Side-chain replacements in a minibinder against a DUF2283 protein

The target was a bacterial DUF2283 domain-containing protein: MRSSYLEVTFRRGRPLAAYLYLPRTPGDKSDHVEQAGAGLLVDYTADGKPIGIEITAPAQVDVAELNQVLVHLHAPAVTNEDIAPLRAA

The starting minibinder was: QNWKVVKLNSKKAIRKIFLKIIRNRTGGRMTKGSQKILEILAQSDDIEVYFSPNYPEELIKELLQ

Predicted complex (target, then binder):
Amino acid sequence: MRSSYLEVTFRRGRPLAAYLYLPRTPGDKSDHVEQAGAGLLVDYTADGKPIGIEITAPAQVDVAELNQVLVHLHAPAVTNEDIAPLRAA
Amino acid sequence: QNWKVVKLNSKKAIRKIFLKIIRNRTGGRMTKGSQKILEILAQSDDIEVYFSPNYPEELIKELLQ
Repeated sequence: MRSSYLEVTFRRGRPLAAYLYLPRTPGDKSDHVEQAGAGLLVDYTADGKPIGIEITAPAQVDVAELNQVLVHLHAPAVTNEDIAPLRAA
Repeated sequence: QNWKVVKLNSKKAIRKIFLKIIRNRTGGRMTKGSQKILEILAQSDDIEVYFSPNYPEELIKELLQ
């Protein structure tokens, strides 16, 4: 199973937004989105597979809250090292 | 281990590259949040995008084409 991977967008040295890619297959596409928490939006395929989490306020994200969402989705939890750029500045 | 960084210093480059990032994220579907962030980025300079070490290199190469 492919591990999760992260992309973080910074503007003028501050984290503006991030996206956590969940395990997926090439060709998977978001069909719909659901809010799972403050600033956490989960993308789902048409058949209900979670494929990514949009993090719209990365400076305010709580790792425990993010991991609660990941557990609910049956996705691997992240460590502080995995999301270190969200805490940069 | 090594995060890859793409630095974007023009509004044109930011819009072009970030639309490709959205395609990588969702296959092209925008949420309202993603659309709002894209509008902010289109008005900005000094943007850096960090990719985790396990981010597929193929996708990063595609962004830069």

All structures and outcomes came from comparing computed complexes, and none was measured.

Round 1. In the F18Y/L41I variant, predicted recognition of the target was about unchanged. Binder Tyr18, in the first helix, kept the packing against target Thr9 and added a hydrogen bond to it. Binder Ile41, in the second helix, lost Thr9 and only grazed target Leu16. Gain and loss may have cancelled. The starting design remained the parent sequence, the best so far and the basis for further replacements.

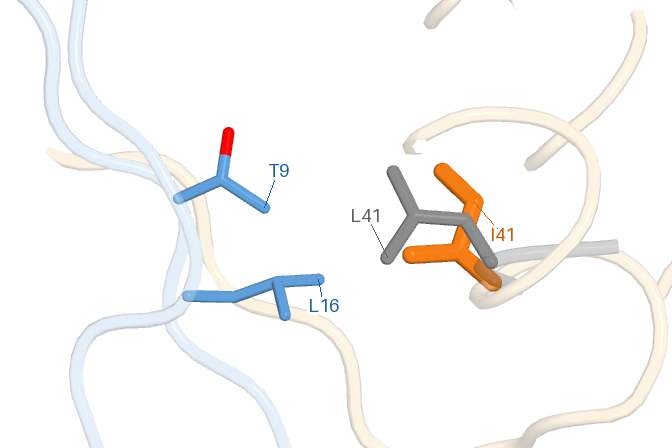
L41I beside target Thr9 and Leu16, with the old side chain gray, the new one orange and target residues blue. These views use one predicted model apiece and draw its polar contacts as dashes; some don't hold up in repeat predictions, and the text doesn't count them.

Round 2. E48L gave a binder likely on par with the parent sequence and was not kept. Glutamate and leucine at this second-strand position made the same backbone hydrogen bond with target Phe10, an interaction that requires no particular side chain.

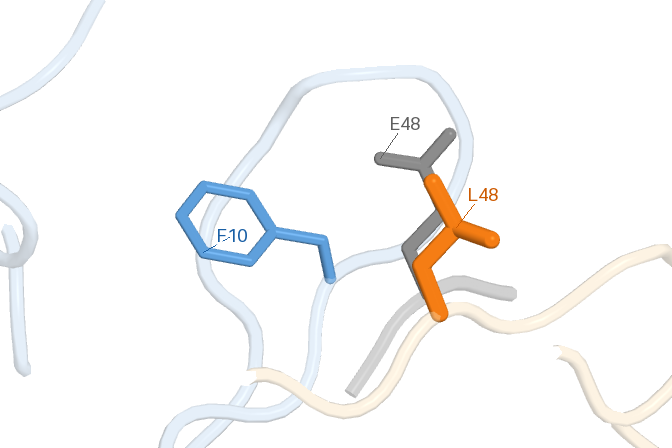
E48L beside target Phe10.

Round 3. The modelled interface of W3Y/S52D was about as good as that of the parent sequence, which was retained. In the binder's loops, Tyr3 still lay against target Pro85 but no longer reached Leu6. Binder Asp52 preserved both of serine's hydrogen bonds to the Leu6 backbone and added contact with target Tyr5, while nearby binder Asn54 lost its bonds to target Ser3 and Ser4.

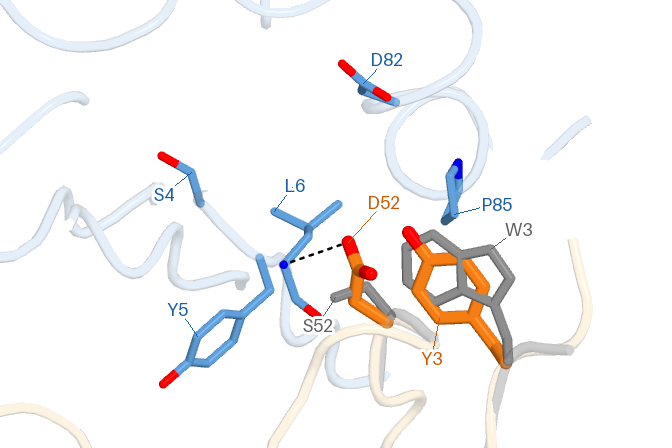
W3Y/S52D with target Tyr5, Leu6 and Pro85.

Round 4. Compared with the parent sequence, the binder carrying N24L/S52L showed a predicted loss of affinity and was dropped. Binder Leu24 maintained the backbone hydrogen bond to target Arg24. Binder Leu52 reached target Tyr5 and Asp82 but could not reproduce serine's side-chain bond to the target Leu6 backbone, a plausible cost, although neither replacement was tested alone.

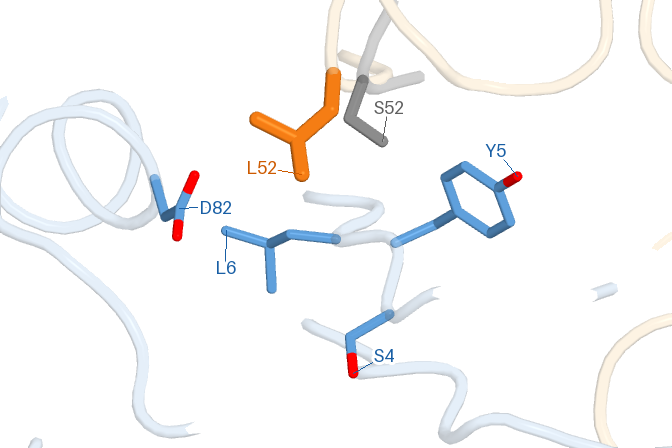
S52L with target Tyr5, Leu6 and Asp82.

Round 5. Introducing S52K decreased predicted affinity, so the parent sequence stood. Lysine formed a salt bridge with target Asp82 but gave up the side-chain bond to the target Leu6 backbone. Serine and aspartate made that bond and leucine and lysine did not, which suggested that a short polar residue suited this site.

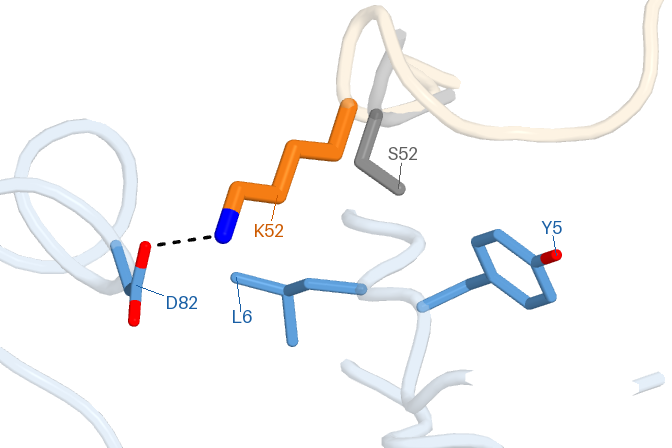
S52K with target Tyr5, Leu6 and Asp82.

Round 6. With T31D/P56D engineered in, the binder was predicted to be a looser partner and was set aside. Binder Asp31 lost threonine's hydrogen bond to target Glu54 and its contact with Val33, while binder Asp56 lay against target Tyr5 as proline had. Repulsion between Asp31 and Glu54 may have contributed, but either loop replacement could have been responsible.

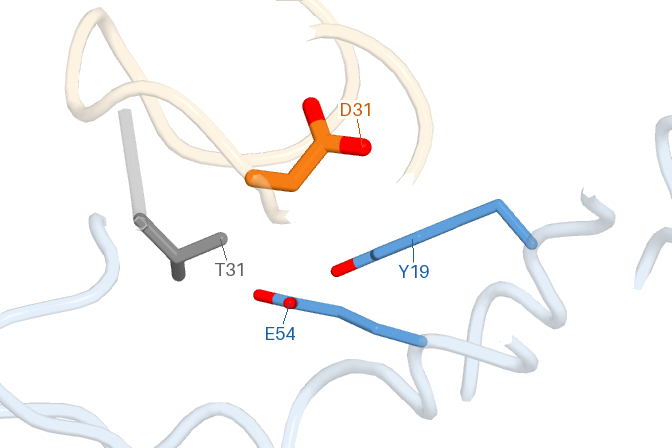
T31D with target Tyr19 and Glu54, the old binder superimposed on the new pose.

Round 7. In the V49T variant, predicted recognition was poorer, and valine was retained. This strand residue had only brushed target Glu7, Val8 and Thr9, whereas threonine formed a hydrogen bond to Thr9. The contacts did not explain the decline.

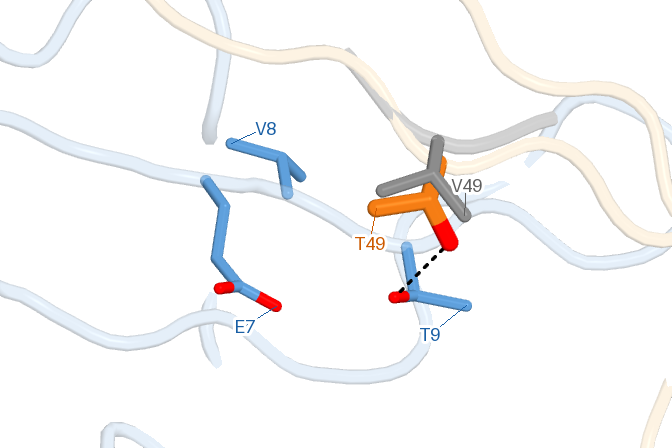
V49T with target Glu7, Val8 and Thr9.

Round 8. L41F likely made a poorer binder than the parent sequence and was discarded. Leucine had rested against target Thr9 and Leu16, but phenylalanine found no stable contact, and binder Thr31 lost its hydrogen bond to target Glu54. The rigid ring probably fitted this space poorly.

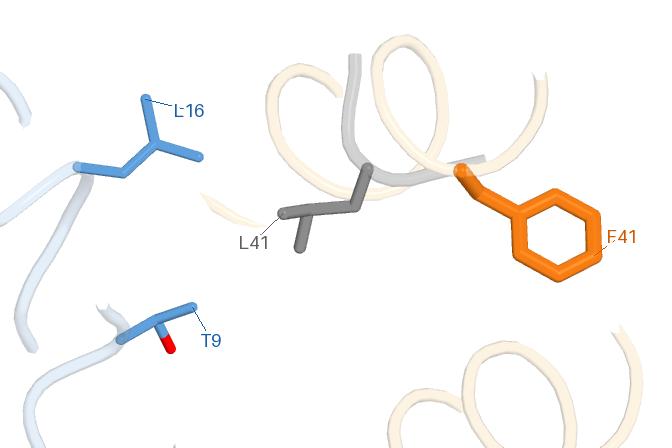
L41F with target Thr9 and Leu16.

Round 9. The modelled interface of W3F/Y55F was worse than that of the parent sequence, and the pair was not adopted. Binder Phe3 kept target Pro85 and lost Leu6, as tyrosine had in round 3. Binder Phe55 gained contact with Leu6 but, lacking a hydroxyl, lost the hydrogen bond to target Tyr21. That bond was the likelier cause, though it was not isolated.

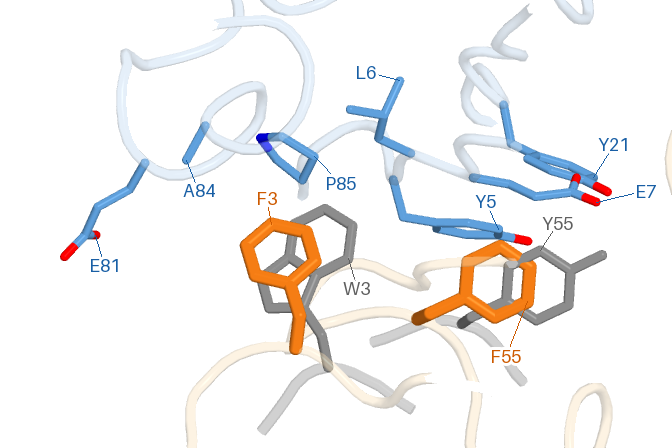
W3F/Y55F with target Tyr5, Leu6, Tyr21 and Pro85.

Round 10. Relative to the parent sequence, the binder carrying R25F/S44Q showed a computed loss of affinity and went no further. Binder Arg25, in the first helix, had formed a salt bridge with target Glu7, packed against Tyr19 and Tyr21, and made a backbone bond to Arg24. Phenylalanine kept none of these, and the binder shifted on the target. Because binder Gln44 reproduced serine's contacts with target Arg11, losing the arginine probably mattered more.

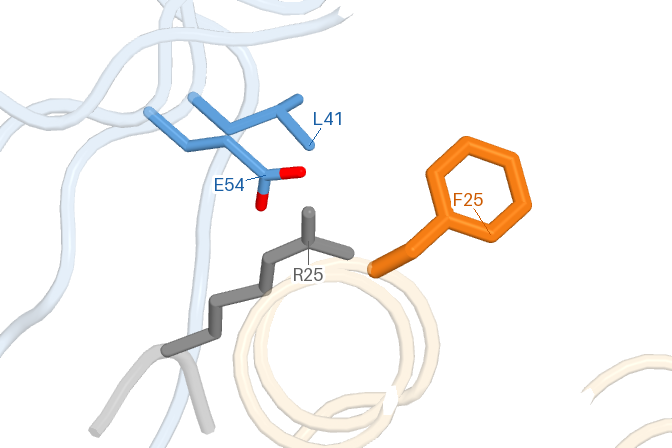
R25F with target Leu41 and Glu54, the old binder superimposed on the new pose.

Round 11. Introducing Y50W increased predicted affinity, and this variant became the parent sequence. Tryptophan preserved the strand's backbone bond with target Val8 and the packing against Phe10, and it also reached target Pro85. The larger indole ring probably helped by spanning both nonpolar side chains.

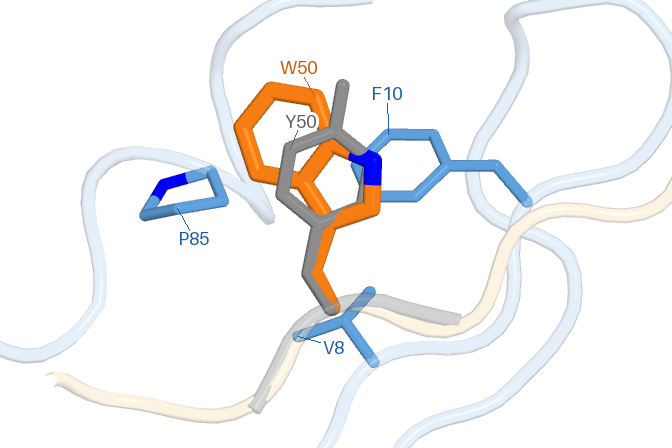
Y50W with target Val8, Phe10 and Pro85.

Round 12. With I37T/E48L built in, the binder was predicted to be a tighter partner, and both replacements were carried forward. Binder Thr37, in the second helix, kept target Leu16 but released Ala17, while binder Leu48 retained the backbone bond with target Phe10. Elsewhere, binder Thr31, Ser34 and Leu41 gained contacts with target Leu41, Glu54 and Thr9, respectively. Since E48L alone had been neutral, the smaller Thr37 may have let the helix settle, although that earlier test used a different parent sequence.

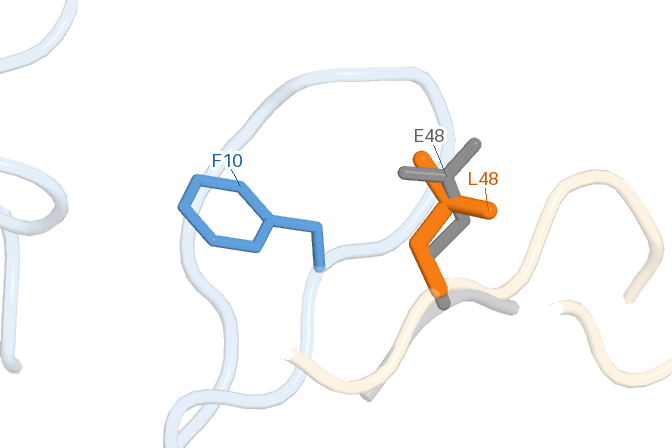
E48L next to target Phe10.

Round 13. In the R29E/I47L variant, predicted recognition was far poorer, and neither replacement was kept. Binder Arg29 had lain along target Ser30 and Asp31 and bonded to the Asp31 backbone, whereas glutamate only skimmed target Lys29. Nearby, binder Thr31 lost its hold on target Glu54 and Leu41. Binder Leu47 kept target Arg11 and added Thr9. Negative charge near Asp31 may have unsettled the loop, but the two effects were not separated.

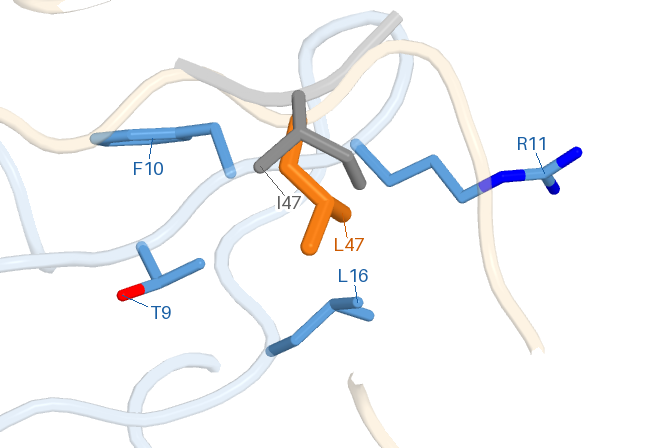
I47L with target Thr9 and Arg11.

Round 14. L41T likely made a far poorer binder than the parent sequence and was rejected. Threonine scarcely reached target Thr9 and Leu16, and binder Thr37 lost Leu16 too. With phenylalanine also unfavorable and isoleucine tolerated alongside F18Y, the site appeared to prefer an aliphatic side chain of leucine's size.

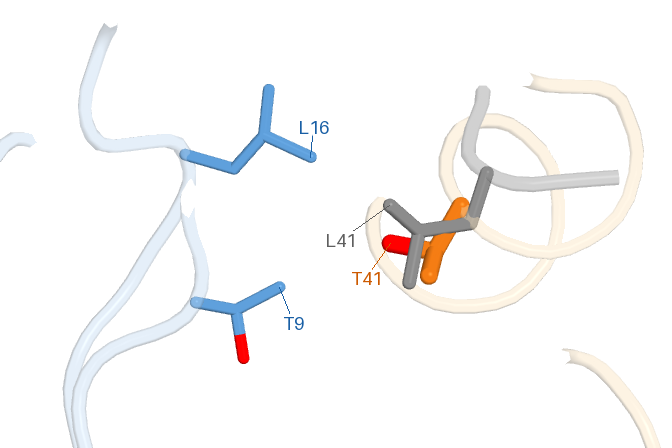
L41T with target Thr9 and Leu16.

Round 15. The modelled interface of G33S/A42E was better than that of the parent sequence, and both replacements were adopted. In the second helix, binder Gly33 had hardly met target Glu54, whereas serine hydrogen-bonded to it and packed against target Thr56. Binder position 42 made no lasting contact before or after. The contacts pointed to Ser33, though an indirect contribution from Glu42 was not excluded.

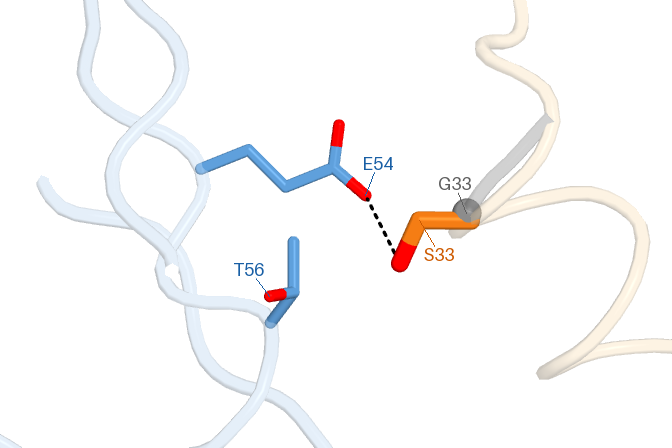
G33S with target Glu54 and Thr56.

Round 16. Compared with the parent sequence, the binder carrying R29N showed essentially no change in predicted affinity, so arginine stayed. Asparagine exchanged packing against target Ser30 and Asp31 for a hydrogen bond to the Ser30 backbone. Positive charge therefore seemed dispensable at this loop position.

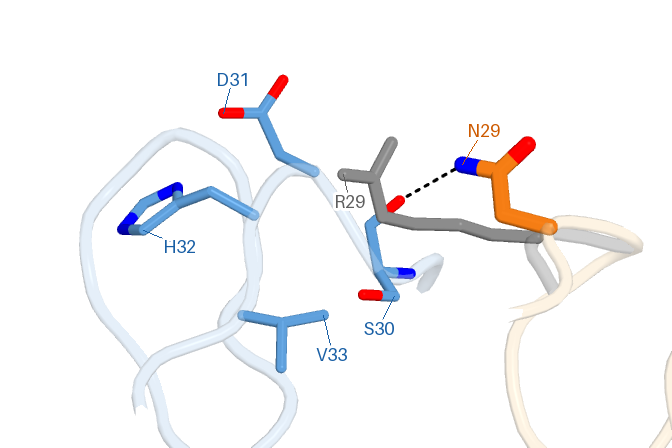
R29N with target Ser30 and Asp31.

The best design came from round 15, carried G33S/I37T/A42E/E48L/Y50W, and was predicted to bind far better than the starting design, with a confidently modelled interface: QNWKVVKLNSKKAIRKIFLKIIRNRTGGRMTKSSQKTLEILEQSDDILVWFSPNYPEELIKELLQ

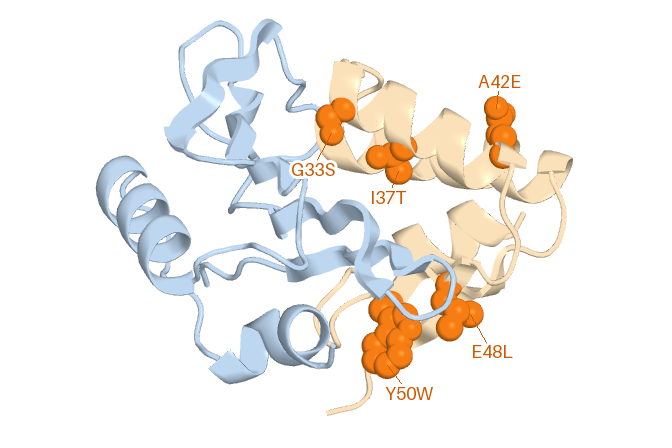
The final complex, with the target pale blue, the binder pale orange and side chains that differ from the start as orange spheres.

Overall, the predictions favored a binder whose backbone at positions 46, 48, 50 and 52 paired with target Arg12, Phe10, Val8 and Leu6. Along this stretch they preferred tryptophan at 50, spanning target Phe10 and Pro85, and a short hydrogen-bonding residue at 52, while 48 accepted glutamate or leucine. They also favored valine at binder position 49 and a leucine-sized aliphatic residue at 41, facing target Thr9 and Leu16.

Less certainly, because the evidence came from paired replacements, they favored binder Arg25 against target Glu7, Tyr19 and Tyr21, binder Tyr55 bonded to target Tyr21, and threonine at 37. Small hydroxyl-bearing residues at 31 and 33 appeared to suit target Glu54. The predictions argued against long side chains at 52, threonine at 49, and phenylalanine or threonine at 41, and more tentatively against acidic residues at 29 or 31 and phenylalanine at 25 or 55.